Client: The target is an anti-sigma factor antagonist from Bacteroidia.

Target sequence: MNIETKQVNSITIMKLGETNRLYALNANIAKEKMNEFLSQPKSRLIVDFEEISFIDSSGFGALLSALKTSKEHKSFIKLCNINKDVMELIELMQLDSIFDILQDQTACINSFSSVE

Starting antibody Fv: VH: QVQLVESGGGVVRPGRSLRLSCAASGFTINSYSMNWVRQAPGKGLEWVAYIRRRRGHKYYRDSVKGRFTISRDDSKNTLYLQMNSLRTEDTAVYYCARDLQLLISPIPTHTGLDVWGLGTTVTVSS VL: DIVMTQSPLSLSVTPGEPASISCRSSQSLLSGRGLNRLDWYLQKPGHSPQLLIYLASNRASGVPDRFSGSGSGTEYTLKISRVEAEDVGVYYCMQTFQIPYTFGQGTKLEIK

Consultant: All the structures and binding outcomes we discuss are computed predictions, not measurements.

Client: Numbering each chain sequentially, with H: and L: for the antibody's heavy and light chains and no prefix for the target, what does L:Gln98Lys + L:Tyr101Leu do?

Consultant: In CDR-L3, L:Gln98 has no lasting target contact and L:Tyr101 rests against Lys84. The mutant is predicted to bind more tightly and becomes the baseline. L:Lys98 grazes Glu50, while L:Leu101 only brushes Lys84. Added positive charge may suit this acidic surface, but neither mutation can be credited alone.

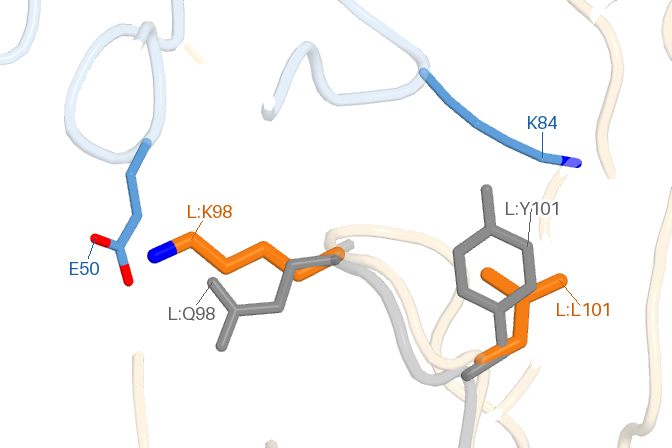
L:Gln98Lys + L:Tyr101Leu near Glu50 and Lys84, with old side chains gray, new ones orange and target residues blue. The close-ups each come from a single predicted structure, whose polar contacts are dashed; the discussion ignores those that don't recur across predictions.

Client: What about H:His57Gln + H:Pro108Leu?

Consultant: H:His57 in CDR-H2 lies against Met87, Asp96 and Ile101, and H:Pro108 in CDR-H3 skims Glu88 and Leu92. The pair is predicted to be tolerated without gain, so the baseline stands. H:Gln57 keeps only Ile101 and H:Leu108 makes no steady contact. A salt bridge gained between H:Arg53 and Glu91 may help offset the losses.

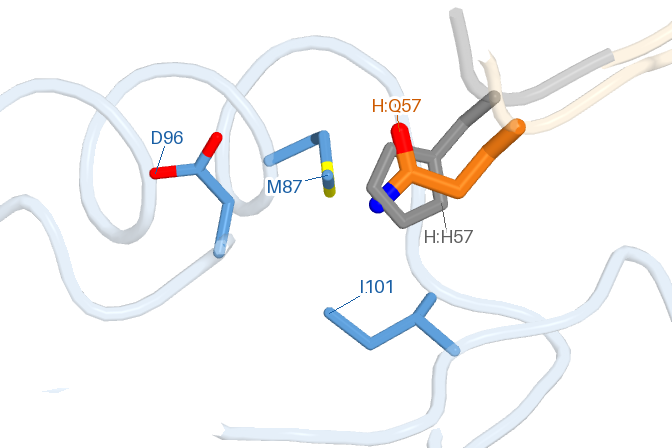
H:His57Gln with Met87, Asp96 and Ile101.

Client: And H:Pro108Gly, at that same proline beside Glu88 and Leu92?

Consultant: It is predicted to weaken binding. Glycine falls out of contact, H:Ile107 leaves Glu88, and H:His110 loses its backbone hydrogen bonds to Lys84 and Glu88. Glycine's flexibility probably unsettles the loop more than leucine does.

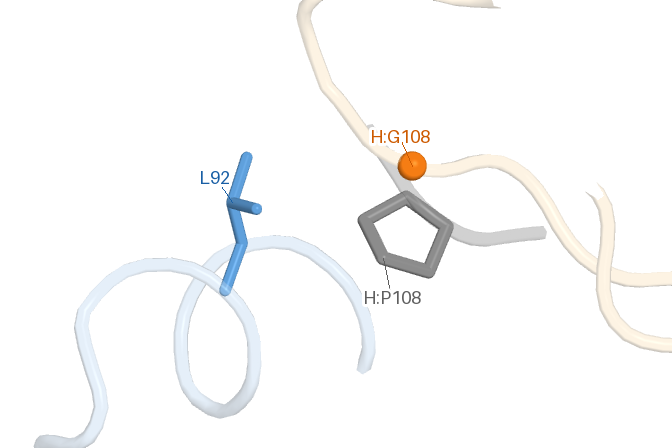
H:Pro108Gly beside Leu92.

Client: How does L:Arg33Phe fare?

Consultant: This CDR-L1 arginine contacts Asp85 and Leu89, hydrogen-bonds to Asp85 through its backbone, and forms a salt bridge with Glu88. The mutation is computed to be unfavorable. Phenylalanine lies against Phe54, Asp85 and Leu89, but both polar links go, as does the L:Arg37 bridge to Glu88. Hydrophobic contact seems a poor substitute for charge pairing on this acidic helix.

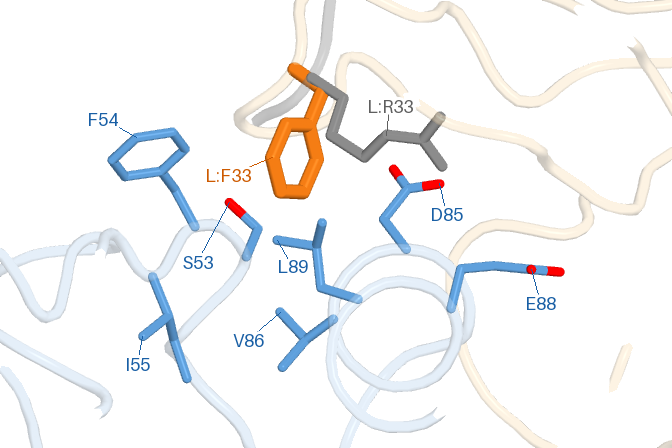
L:Arg33Phe among Phe54, Asp85, Glu88 and Leu89.

Client: What happens with H:Tyr50Phe + H:Thr109Ile?

Consultant: H:Tyr50 in CDR-H2 leans on Lys84, and H:Thr109 in CDR-H3 on Glu88. This mutant is expected to be a weaker binder. Phenylalanine retains Lys84, but isoleucine hardly reaches Glu88, and the H:His110 backbone bond to Lys84 disappears. Each mutation removes a hydroxyl near charged residues, so either could be responsible.

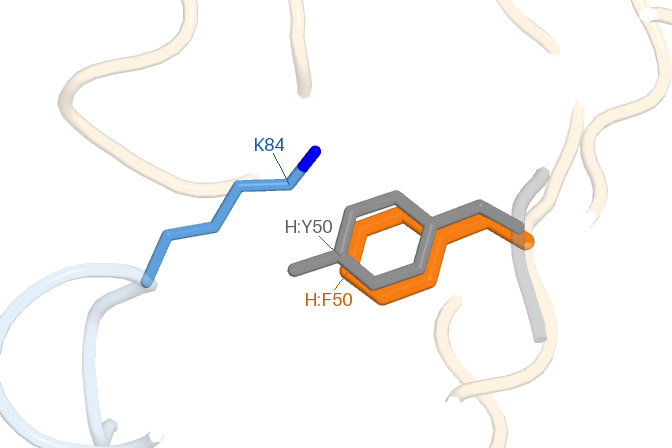
H:Tyr50Phe next to Lys84.

Client: And H:Tyr59His + H:Thr109Tyr + L:Thr96Tyr?

Consultant: H:Tyr59 in CDR-H2 sits against Gln103, H:Thr109 meets Glu88, and L:Thr96 in CDR-L3 grazes Lys84. The combination is predicted to be very damaging. No reliable bound arrangement emerges, so contacts cannot explain the result or single out a mutation.

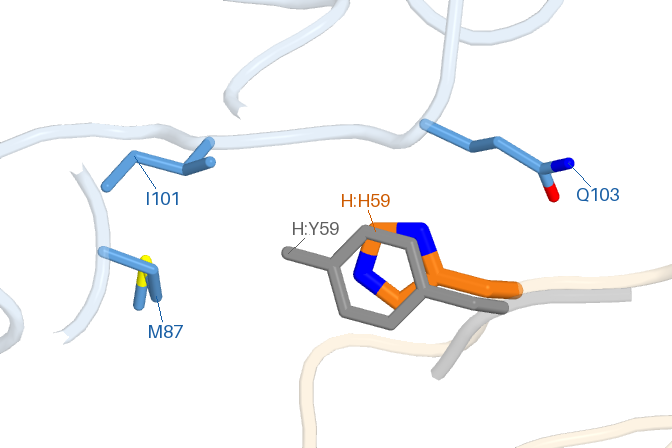
The H:Tyr59His site with Met87, Ile101 and Gln103.

Client: What if only the tyrosine against Gln103 changes, as H:Tyr59Gly?

Consultant: That mutant is predicted to bind far more weakly. Glycine scarcely meets Gln103, and gains elsewhere, including a salt bridge from H:Arg54 to Asp96, do not compensate. The large ring probably supplies important packing against this target loop.

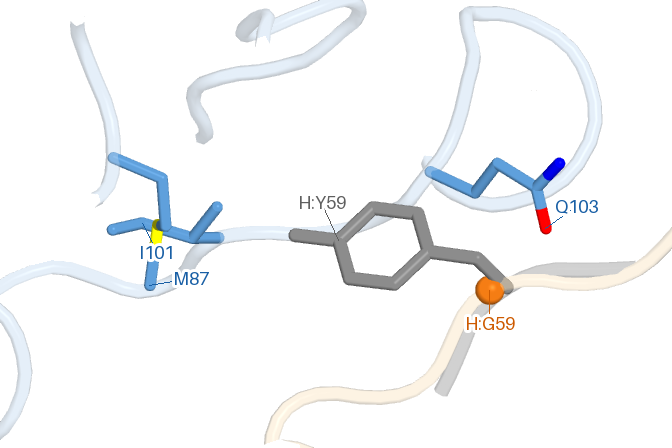
H:Tyr59Gly with Met87, Ile101 and Gln103.

Client: How about H:Thr109Ile + L:Phe97Asp?

Consultant: The threonine rests on Glu88, while L:Phe97 in CDR-L3 lightly touches Ser53, Asn83 and Lys84. Together the mutations are predicted to weaken binding. Isoleucine again loosens the Glu88 contact, and aspartate only brushes Asn83 and Lys84. Both mutants containing H:Thr109Ile fall behind, which casts suspicion on it, though losing the aromatic ring may also matter.

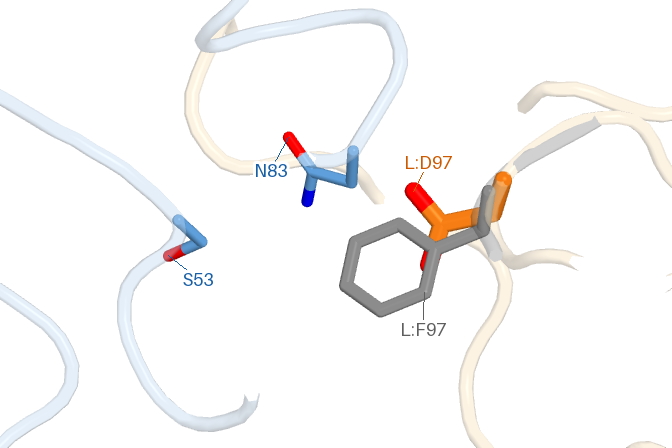
L:Phe97Asp near Ser53 and Asn83.

Client: What does H:Arg55Asn + H:Pro106Gly do?

Consultant: H:Arg55 in CDR-H2 lies along Asp96 and Ser97, and H:Pro106 in CDR-H3 just reaches Leu92. Predicted binding is about unchanged, and the baseline stays. Asparagine hydrogen-bonds to Glu91 and Asp96, while glycine keeps the faint Leu92 contact. The new bonds plausibly make up for the arginine's packing.

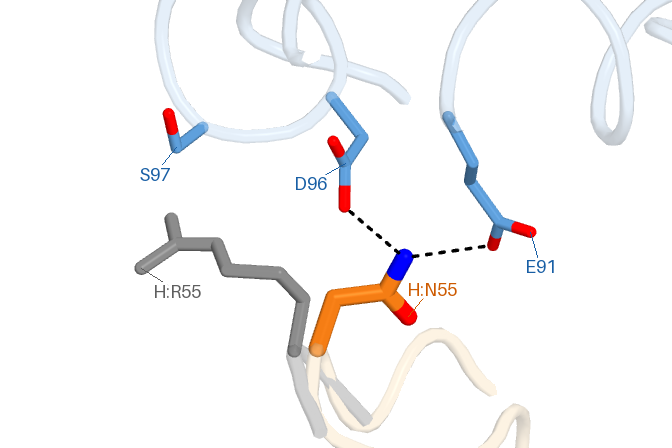
H:Arg55Asn with Glu91, Asp96 and Ser97.

Client: Returning to the tyrosine on Gln103, what about H:Tyr59Leu?

Consultant: It is computed to be unfavorable, though less so than glycine. Leucine still sits against Gln103, and H:His57 gains contact with Leu102, so the contacts alone do not explain the drop. An aliphatic side chain may replace only part of what the flat, hydroxyl-bearing ring offers.

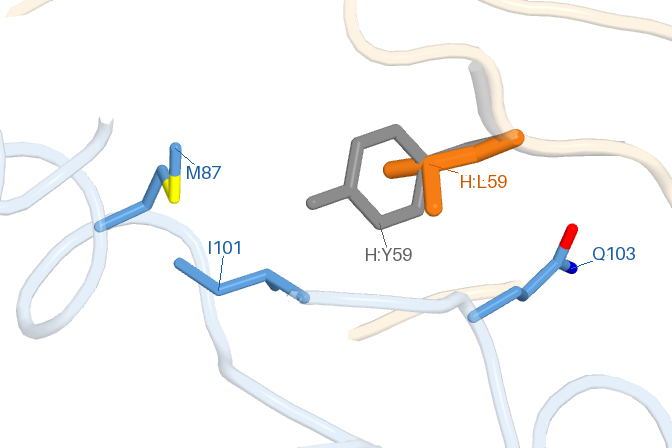
H:Tyr59Leu with Met87, Ile101 and Gln103.

Client: And H:Pro108Tyr + H:Thr109Asn + L:Leu101Tyr?

Consultant: The proline skims Glu88 and Leu92, the threonine rests on Glu88, and the leucine brushes Lys84. This is expected to be a much weaker binder. Both tyrosines keep only those light contacts, and asparagine disengages. H:Ile107 also loses Glu88 and Leu89, and H:Tyr50 loses Lys84. CDR-H3 appears to fit the helix less well, although the individual effects cannot be separated.

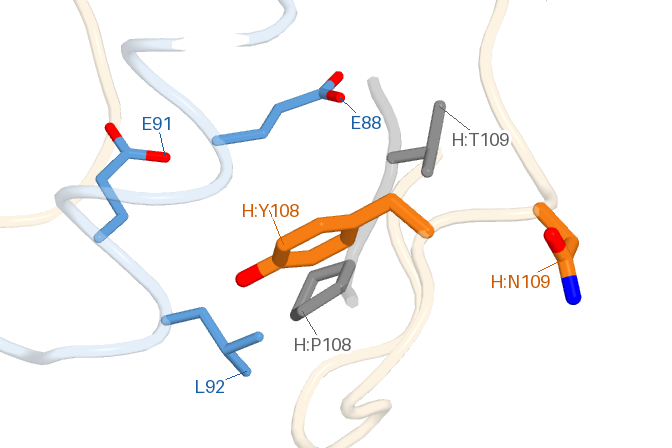
H:Pro108Tyr + H:Thr109Asn near Glu88, Glu91 and Leu92.

Client: What is the prediction for L:Ser31Glu?

Consultant: This CDR-L1 serine nestles against Asp85 and hydrogen-bonds to it. Replacing it is predicted to be severely damaging. The mutant cannot be placed reliably on the target, so its contacts are unknown. A likely cause is that a longer, negative side chain would both crowd and repel Asp85.

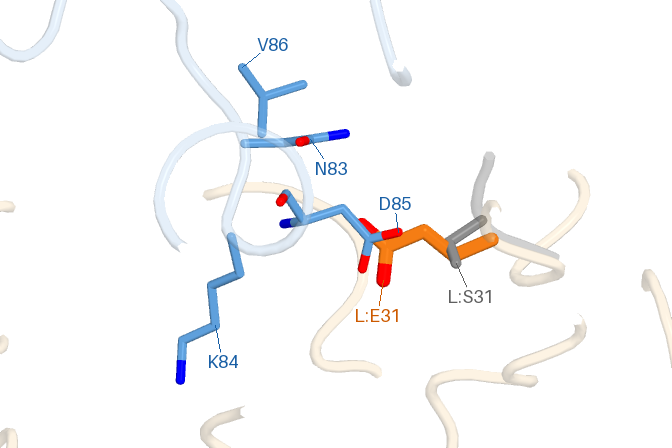
L:Ser31Glu overlaid on the baseline pose, with Asn83, Lys84, Asp85 and Val86.

Client: How does H:Asp99Glu + H:Pro108Leu + H:His110Asp compare?

Consultant: All lie in CDR-H3. H:Asp99 forms a salt bridge with Lys84, H:Pro108 skims Glu88 and Leu92, and the H:His110 backbone bonds to Lys84 and Glu88. The set is predicted to strengthen binding and joins the baseline. H:Glu99 keeps the bridge, H:Leu108 grazes Glu88, and H:Asp110 retains the backbone bond to Glu88 despite their like charges. H:Arg53 gains a bridge to Glu91, and L:Thr96 settles against Lys84. Glutamate's longer reach may suit Lys84, but that effect is not isolated.

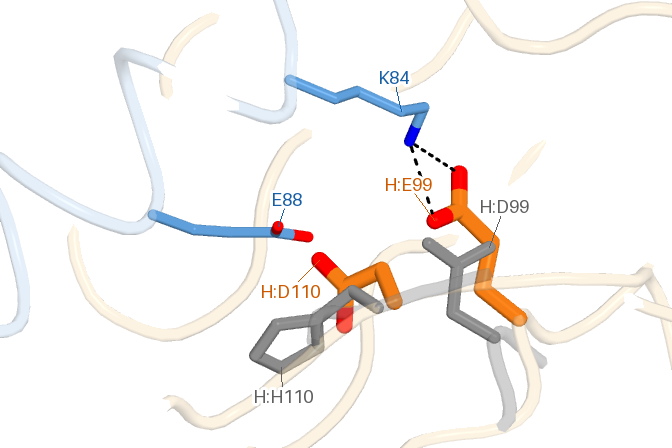
H:Asp99Glu + H:His110Asp with Lys84 and Glu88.

Client: What about H:His57Gly + L:Lys98Tyr?

Consultant: The histidine lies against Met87 and Ile101, and the lysine just reaches Glu50. The mutant is predicted to bind more weakly. Neither replacement holds a target contact, and L:Thr96 loses its packing on Lys84. The cost could come from uncovering the hydrophobic patch, removing a positive charge, or both.

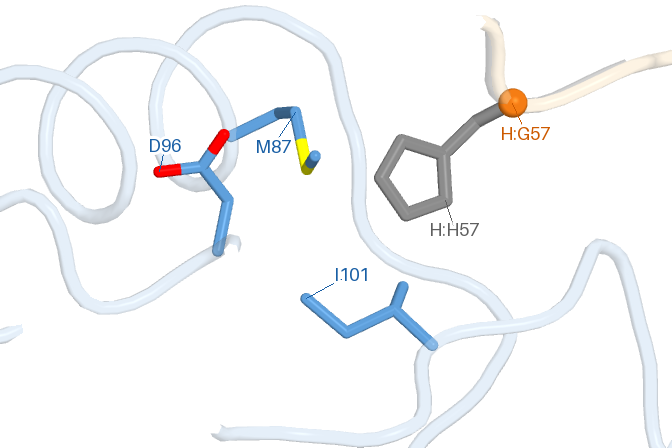
H:His57Gly with Met87, Asp96 and Ile101.

Client: And L:Pro100Ala?

Consultant: This CDR-L3 proline has no persistent contact with the target. The mutation is predicted to be advantageous and is carried into the baseline. Alanine only brushes Gln103, but L:Arg33 gains a salt bridge and a backbone hydrogen bond to Asp85. Meanwhile, H:Tyr50 and L:Thr96 lose their packing on Lys84, and H:Asp110 approaches the like-charged Glu91. The benefit may be indirect, with removal of the rigid ring letting the light-chain loops settle differently.

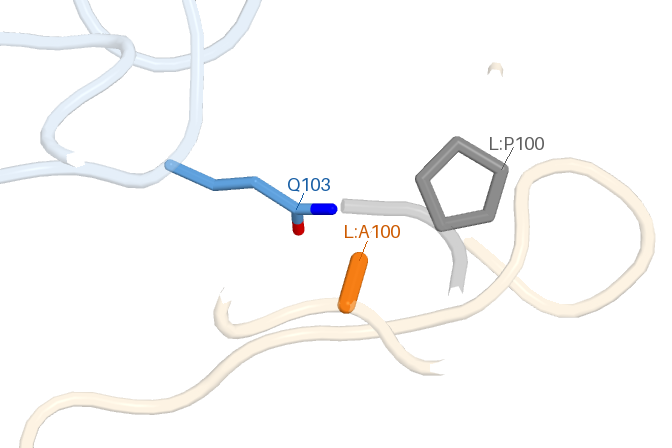
L:Pro100Ala beside Gln103.

Client: What comes of L:Leu35Arg + L:Ile99Gln + L:Leu101Trp?

Consultant: L:Leu35 in CDR-L1 grazes Asp85. In CDR-L3, L:Ile99 sits against Asn83, Lys84 and Met87, and L:Leu101 brushes Lys84. The combination is computed to be neutral, leaving the baseline in place. Arginine bridges to Glu88, glutamine hydrogen-bonds to Asn81 and Gln103, and tryptophan rests on Lys84. These gains may merely balance the loss of the isoleucine's packing and of the H:Ile107 contact with Leu89.

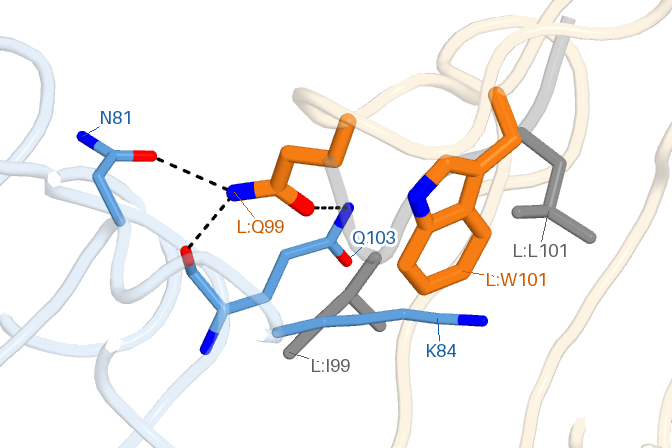
L:Ile99Gln + L:Leu101Trp near Asn81, Lys84 and Gln103, with the baseline overlaid on the mutant's pose.

Client: How about H:Arg52Thr + L:Ser31Asn?

Consultant: H:Arg52 in CDR-H2 forms a salt bridge with Glu91 while lying near the like-charged Lys84, and L:Ser31 touches and hydrogen-bonds to Asp85. The pair is predicted to weaken binding greatly. Asparagine preserves the serine's contacts, but threonine hardly reaches Glu91, and H:Ile107 and H:Thr109 both leave Glu88. The lost bridge is a plausible cause, though the larger residue beside Asp85 may contribute.

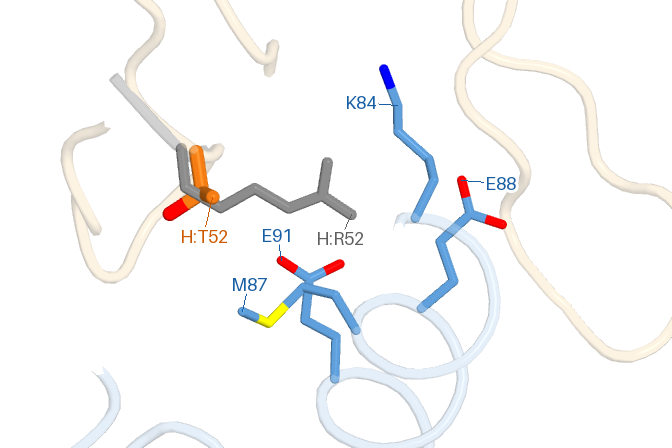
H:Arg52Thr with Lys84, Met87, Glu88 and Glu91.

Client: Which design ranks best overall?

Consultant: The one carrying H:Asp99Glu + H:Pro108Leu + H:His110Asp + L:Gln98Lys + L:Pro100Ala + L:Tyr101Leu. It is predicted to bind far more tightly than the start, with a confidently modelled interface.

Its sequence: VH: QVQLVESGGGVVRPGRSLRLSCAASGFTINSYSMNWVRQAPGKGLEWVAYIRRRRGHKYYRDSVKGRFTISRDDSKNTLYLQMNSLRTEDTAVYYCARELQLLISPILTDTGLDVWGLGTTVTVSS VL: DIVMTQSPLSLSVTPGEPASISCRSSQSLLSGRGLNRLDWYLQKPGHSPQLLIYLASNRASGVPDRFSGSGSGTEYTLKISRVEAEDVGVYYCMQTFKIALTFGQGTKLEIK

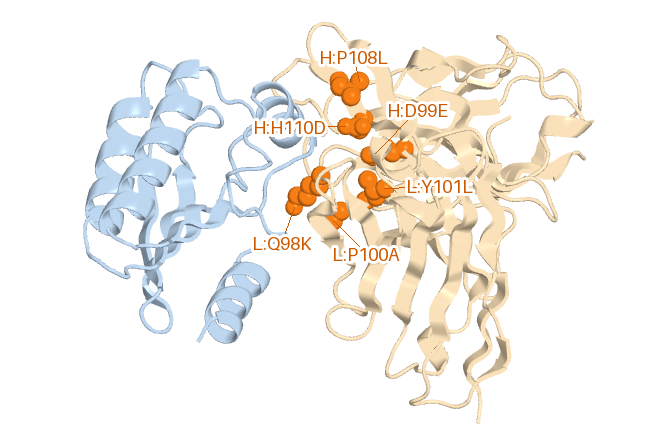
The whole final complex, with the target pale blue, the binder pale orange and side chains that differ from the start as orange spheres.

Client: So what does this target want from a binder?

Consultant: The predictions favor complementary charges along the helix from Lys84 to Leu92. That means L:Arg33 and L:Arg37 facing Asp85 and Glu88, H:Arg52 and H:Arg53 facing Glu91, and an acid, H:Glu99 in the best design, facing Lys84. A small hydrogen-bonding residue, L:Ser31, suits Asp85, while H:Ile107, H:Thr109, L:Phe97 and L:Ile99 provide packing on and beside the helix.

On the neighboring target loops, they favor aromatic H:Tyr59 against Gln103 and a side chain such as H:His57 that reaches Ile101, with H:Arg55 pairing with Asp96 and framework H:Lys65 with Asp104. Positions with little contact matter too, since L:Ala100 is preferred to proline.

They disfavor glutamate in place of L:Ser31, phenylalanine in place of L:Arg33, a smaller replacement for H:Tyr59, and glycine at H:108. Replacing H:Arg52 or H:Thr109 also looks risky, although that evidence comes only from combined mutations.